The target was HprK-related kinase A from Gammaproteobacteria; the sequence shown may be one domain of it. The binder was a minibinder of 66 residues.

Target sequence: MRLNQLETAAIANRMHRDGLCLSVGPFLVTVSGGVKGLPELLRQMYGETTVVATPDESLVDFHIRMGPGRGLRRWWRAQAVFDTDATPPFTPFPRDHAFALFEWGLNWCIAMQAHQYLMFHSAVLERNGKAVLLPAEPGSGKSTLCAALMLNGWRLLSDEFGLYRPESGLIHALPRPIPLKNESIEIIRKYSNKAVLGPVFEKTRKGDVAHLQPSKKSLLGSDQPARPAYVVFPRYIAGVEVLLHPFAKGRAFLKLSSNAFNYRLQGARGFDAVADLVDRCDTYYLEFSSLDEAVERLQRLFDEDEQDGVGGAATGQA

Starting binder sequence: QDVDEKLFDLMEQVFDFNGDDDDDMVEVVESKLEKIFKKSPDKSEEELEALVENAKLFLRIYGFIR

Every structure and every outcome below is a structure prediction model's view of the interface, not a laboratory measurement.

## Design 1: G63Y

G63Y was predicted to be strongly deleterious, so the starting sequence remained the parent sequence. Gly63 sat in the loop after the binder's third helix, where its backbone hydrogen-bonded to the target's Arg205. With Tyr63 the model could not settle on a placement, so no new contacts can be read. The bulk of a tyrosine in place of a residue with no side chain may have been hard to accommodate.

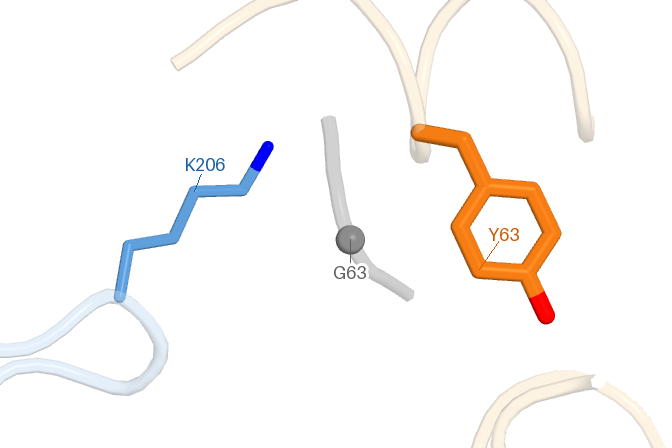
Close-up of G63Y, with the old side chain in gray, the new one in orange and the target's Lys206 in blue. Here and below, any dashes link polar atoms that lie close in one sampled model; the discussion ignores those that don't recur across predictions.

## Design 2: M25V and L59K

Together, M25V and L59K ranked far lower than the parent sequence and were not kept. Met25, in the binder's second helix, had made only slight contact with the target's Arg205. Leu59, in the third helix, had packed against the target's Trp108. Neither new residue was placed with confidence. Lysine puts a charge where an oily side chain had met an aromatic ring, a plausible cost, but the pair cannot be separated.

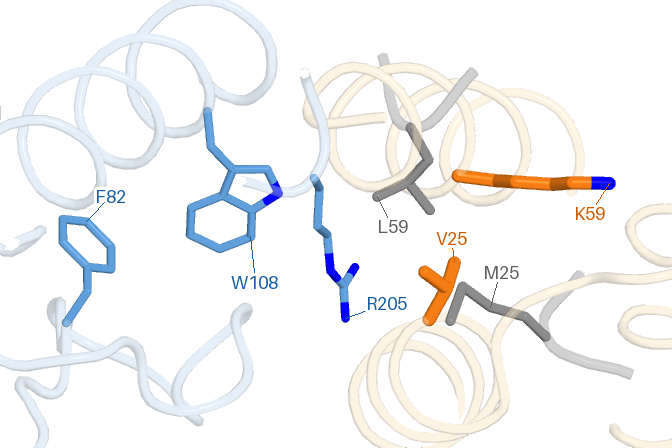
Close-up of L59K and M25V, with the target's Phe82, Trp108 and Arg205.

## Design 3: D16E

The replacement D16E was predicted to bind more tightly, and it was carried forward. Asp16, near the end of the binder's first helix, had no steady partner. Glu16 packed against the target's Phe90, Pro92 and Phe93, its side chain hydrogen-bonded to the backbone of Phe93, and its backbone paired with that of Thr91. Glutamate keeps the charge but is longer, which may have helped it reach this loop.

The whole pose also shifted. Binder Asp4 gained packing on Phe62 and hydrogen bonds to His63, while Phe58 lost Met112, Leu59 lost Trp108 and the backbone of Ile61 lost its hydrogen bond to Lys206.

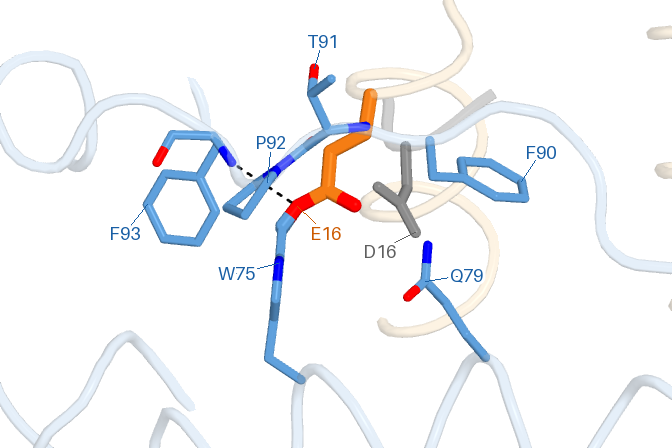
Close-up of D16E, with the old binder laid onto the new pose and the target's Trp75, Gln79, Phe90, Thr91, Pro92 and Phe93.

## Design 4: E12L

E12L was predicted to be neutral, and the parent sequence stayed as it was. Glu12, in the first helix, had packed against the target's Leu101, and Leu12 did the same. That unchanged contact may be why little was gained or lost. Elsewhere, binder Val28 picked up packing on Phe82.

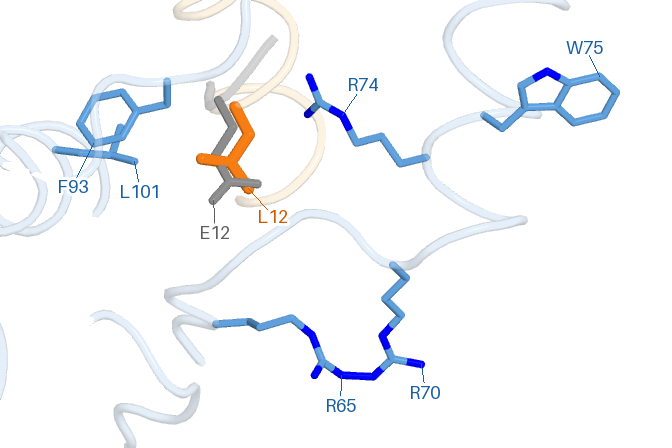
Close-up of E12L, with the target's Arg65, Arg70, Arg74, Trp75, Phe93 and Leu101.

## Design 5: M11F and A50G

The pair M11F and A50G was predicted to be beneficial, and both replacements joined the parent sequence. Met11, in the first helix, had packed on the target's Gly105 and Trp108; Phe11 kept those partners and added Leu101 and Trp104. In the third helix, Ala50 had packed on Arg264 and Leu265, whereas Gly50 made only slight contact with Leu265.

Farther off, binder Glu12 gained Arg70, Asn54 gained Asn262 and Tyr62 gained Trp104, while Gln13 lost Phe90. A broad aromatic ring seems well matched to the largely nonpolar surface around residue 11, though the test does not show which replacement mattered.

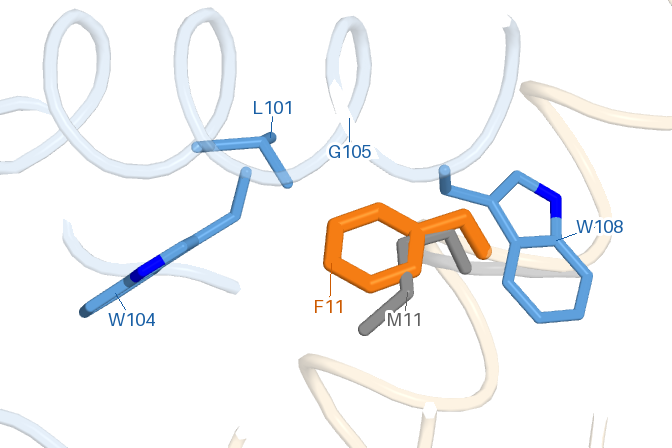
Close-up of M11F, with the target's Leu101, Trp104, Gly105 and Trp108.

## Design 6: F8W

F8W ranked higher than the parent sequence and was kept. Phe8, in the first helix, had packed against the target's Ile64, Met66, Gly105 and Cys109. Trp8 held all of these, added Arg65, and hydrogen-bonded through its side chain to the Arg65 backbone. Tryptophan combines a large aromatic surface with a polar group, which may explain the gain. Nearby, binder Asp9 exchanged a salt bridge with Arg70 for one with Arg65.

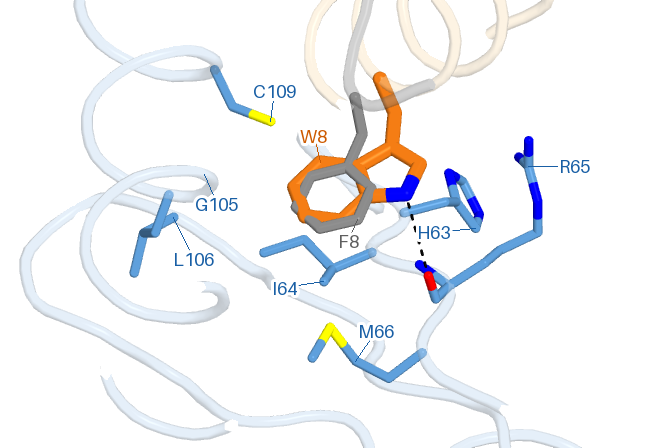
Close-up of F8W, with the target's His63, Ile64, Arg65, Met66, Gly105, Leu106 and Cys109.

## Design 7: F17I and N54M

F17I combined with N54M was predicted to bind much more weakly, and neither was retained. Phe17, in the loop after the first helix, had touched the target's Phe90 and Arg205 only lightly; the backbone of Ile17 hydrogen-bonded to Arg205. In the third helix, Asn54 had packed on Met112, Phe261 and Asn262 and hydrogen-bonded to the Ala111 backbone. Met54 gave up that bond but packed on all these residues and His115. Binder Tyr62 lost Phe261. These modest changes do not explain so large a drop.

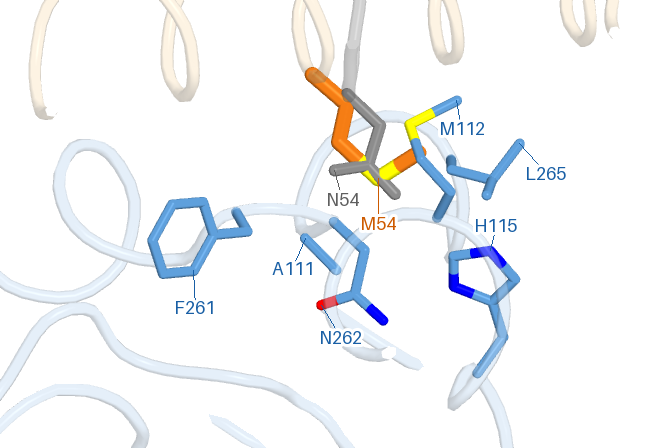
Close-up of N54M, with the target's Ala111, Met112, His115, Phe261, Asn262 and Leu265.

## Design 8: N18D

Replacing Asn18 through N18D was predicted to make no real difference, so the parent sequence was unchanged. Asn18, in the loop after the first helix, had packed on the target's Pro89 and Phe90 and hydrogen-bonded to Thr91. Asp18 preserved all of this and added a backbone-to-backbone hydrogen bond with Pro89. The backbone of binder Phe17 also gained one to Arg205. Asparagine and aspartate are similar in size and both polar, which may be why the swap was tolerated.

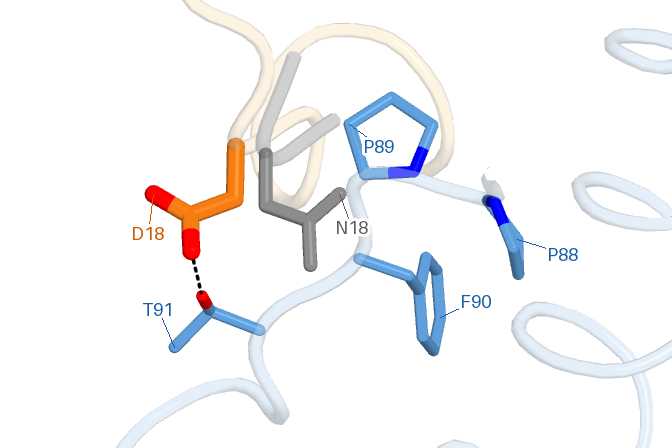
Close-up of N18D, with the target's Pro88, Pro89, Phe90 and Thr91.

## Design 9: A55V and G63D

A55V and G63D, made together, were predicted to diminish binding greatly, and both were dropped. Ala55, in the third helix, had packed against the target's Trp108 and Met112, while Gly63 had lightly touched Arg205 and Lys206. The model gave no trustworthy position for either new residue. Both replacements added bulk, a possible common cause, but their effects cannot be divided.

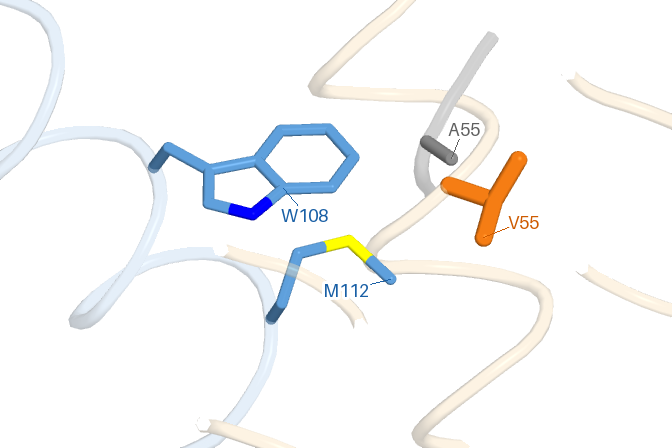
Close-up of A55V, with the variant laid onto the earlier design's pose and the target's Trp108 and Met112.

## Design 10: N18Q and Y62W

With N18Q and Y62W combined, the design ranked level with the parent sequence, which was left alone. Gln18 packed on the target's Pro89, Phe90 and Thr91 but lost the hydrogen bond to Thr91. Near the end of the third helix, Tyr62 had packed on Trp104, Asn107, Glu160 and Phe261, with hydrogen bonds to Asn107 and Glu160. Trp62 kept the packing and added Phe161, but lost both bonds. Binder Phe58 also lost Phe261. Extra aromatic surface may have offset the missing polar contacts.

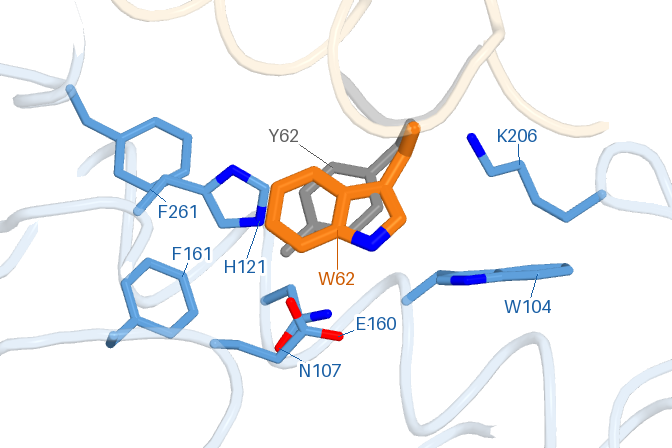
Close-up of Y62W, with the target's Trp104, Asn107, His121, Glu160, Phe161, Lys206 and Phe261.

## Design 11: F11D

F11D was predicted to be severely deleterious and went no further. Phe11 had packed against the target's Leu101, Trp104, Gly105 and Trp108. Asp11 received no reliable placement. A small, negatively charged side chain is a poor substitute for an aromatic ring on such a nonpolar surface, which probably accounts for the loss.

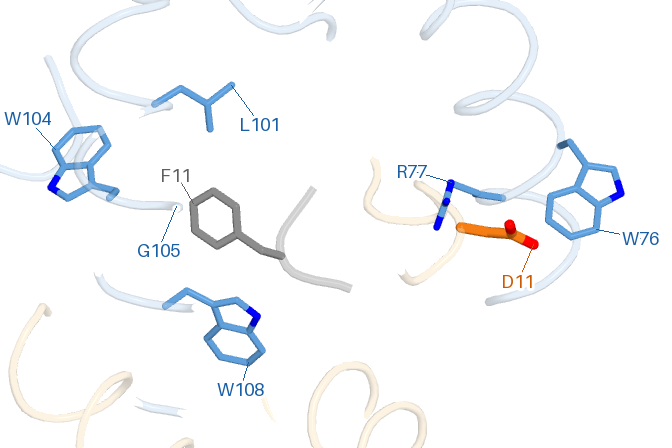
Close-up of F11D, with the variant laid onto the earlier design's pose and the target's Trp76, Arg77, Leu101, Trp104, Gly105 and Trp108.

## Design 12: N54V and Y62N

N54V and Y62N together were predicted to boost binding, and both entered the parent sequence. Val54 lost Asn54's hydrogen bond to the Ala111 backbone but packed on the target's Ala111, Met112, Phe261 and Asn262. Asn62 gave up Asn107, Glu160 and Phe261, keeping Trp104 through packing and a new hydrogen bond.

Elsewhere, binder Glu5 formed a salt bridge with Arg65, Leu7 reached Met112 and Trp8 reached Leu101. Valine's nonpolar side chain may suit its neighbors, but methionine is nonpolar too and had appeared in a failing pair, so polarity alone is not a full explanation. Nor can the gain be assigned to one replacement.

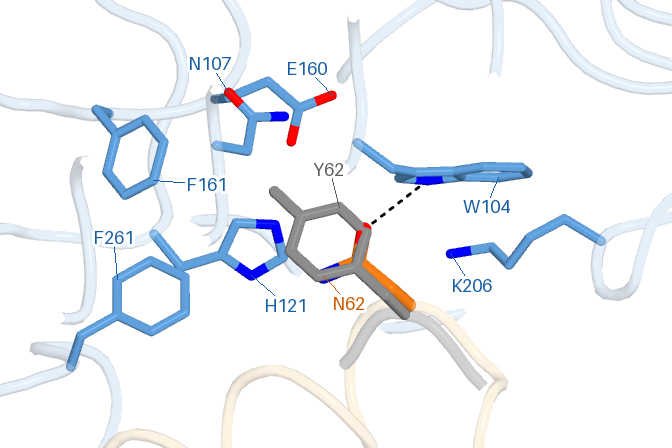
Close-up of Y62N, with the target's Trp104, Asn107, His121, Glu160, Phe161, Lys206 and Phe261.

## Design 13: W8H

W8H ranked far lower, leaving Trp8 in the parent sequence. Trp8 had packed on the target's Ile64, Arg65, Met66, Leu101, Gly105 and Cys109 and hydrogen-bonded to the Arg65 backbone. His8 had no steady partner. The pose moved, costing binder Asp4 its hydrogen bonds to His63 and Glu5 its salt bridge with Arg65. New contacts from Asp22 and Gly63 to Arg205, and from Phe58 to Trp104, evidently did not compensate. Histidine's smaller, more polar ring may be unable to fill tryptophan's role.

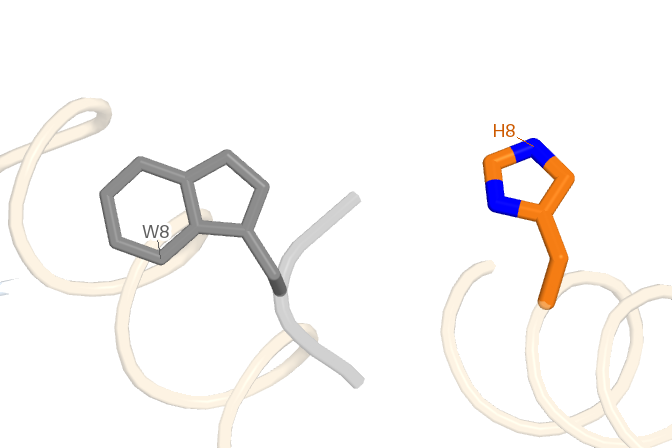
Close-up of W8H, with the old binder laid onto the new pose and no target residue close enough to be drawn.

## Design 14: E12Q

E12Q was predicted to bind more tightly and was carried forward. By this stage Glu12 made only slight contact with the target's Arg65 and Leu101. Gln12 packed on Leu101, and its side chain hydrogen-bonded to the Gly67 backbone. An uncharged but polar side chain may suit this mixed spot, whereas leucine had offered no such bond. Binder Phe15 exchanged Phe93 for Pro94, and Glu5 lost its salt bridge with Arg65.

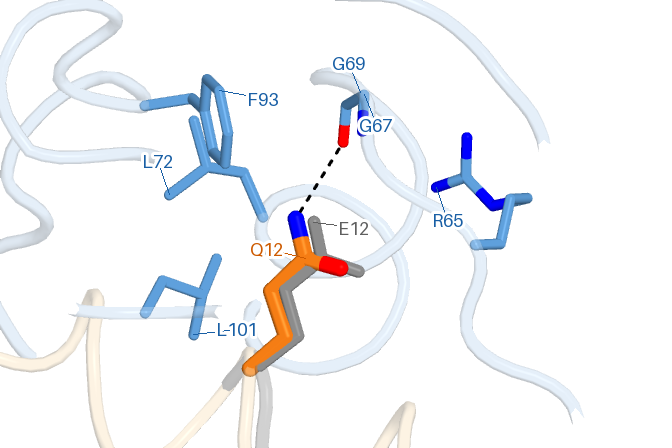
Close-up of E12Q, with the target's Arg65, Gly67, Gly69, Leu72, Phe93 and Leu101.

## Design 15: D4E and A55M

The combination of D4E and A55M was predicted to be highly deleterious, and neither was adopted. Asp4, in the first helix, had packed on the target's Phe62 and hydrogen-bonded to the side chain and backbone of His63; Glu4 kept these contacts and also packed on His63. Met55 touched the same Trp108 and Met112 as Ala55. Farther away, binder Phe15 lost His97 and Asn62 lost Trp104. The local contacts do not account for the size of the drop, though added bulk at residue 55 may have contributed.

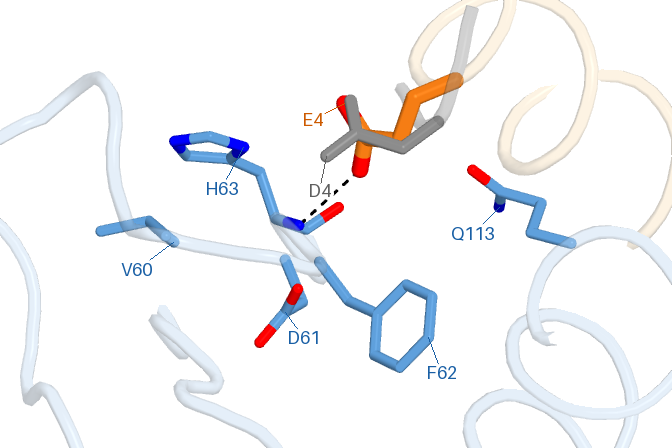
Close-up of D4E, with the target's Val60, Asp61, Phe62, His63 and Gln113.

## Design 16: V14I and M25L

V14I and M25L, tested as a pair, were predicted to be neutral and were not carried forward. Val14, in the first helix, had lightly touched the target's Arg205; Ile14 packed on Trp108 instead. Met25's slight contact with Arg205 disappeared with Leu25. Binder Phe15 gained Phe93 but lost Pro94 and His97, and Leu59 lost Trp108. Both replacements exchanged one nonpolar side chain for another, consistent with the small effect.

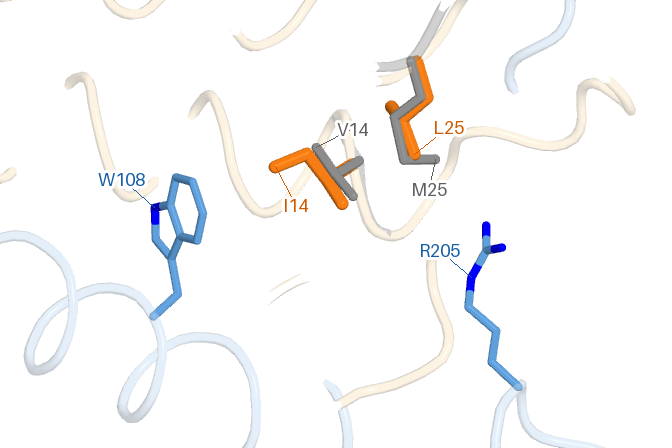
Close-up of V14I and M25L, with the target's Trp108 and Arg205.

## The best design

The best design was the one reached with E12Q, which also carried F8W, M11F, D16E, A50G, N54V and Y62N. It ranked far higher than the starting sequence, and its interface was modelled with confidence.

Final binder sequence: QDVDEKLWDLFQQVFEFNGDDDDDMVEVVESKLEKIFKKSPDKSEEELEGLVEVAKLFLRINGFIR

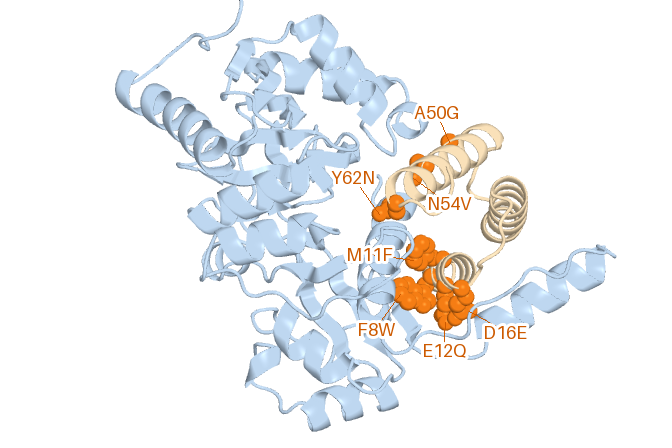
The whole final complex, with the target in pale blue, the binder in pale orange and the side chains that differ from the start as orange spheres.

## What this target wants from a binder

The predictions favor a first helix that presents large aromatic side chains to the target's nonpolar surface around Leu101, Trp104, Gly105 and Trp108. Tryptophan at residue 8 has the clearest support: it gained over phenylalanine, and histidine lost heavily. At residue 11 phenylalanine is favored and aspartate strongly disfavored, although the gain over methionine came alongside A50G.

Around this core, the predictions favor polar side chains that can also pack: glutamine at residue 12 and glutamate at residue 16. Residue 18 appears tolerant of similar polar side chains.

On the third helix, valine at 54 and asparagine at 62 are favored as a pair, with their separate merits unknown. Small alanine at 55 looks preferable, since valine and methionine there both appeared in failing pairs, but neither was tested alone. Glycine at 63 is better supported: tyrosine alone was strongly disfavored, and aspartate failed in a pair.

The predictions therefore advise against placing charge in the aromatic core, shrinking the tryptophan at 8, or adding bulk at 63 and, more tentatively, at 55. They also show that added contacts alone do not guarantee a better-ranked design.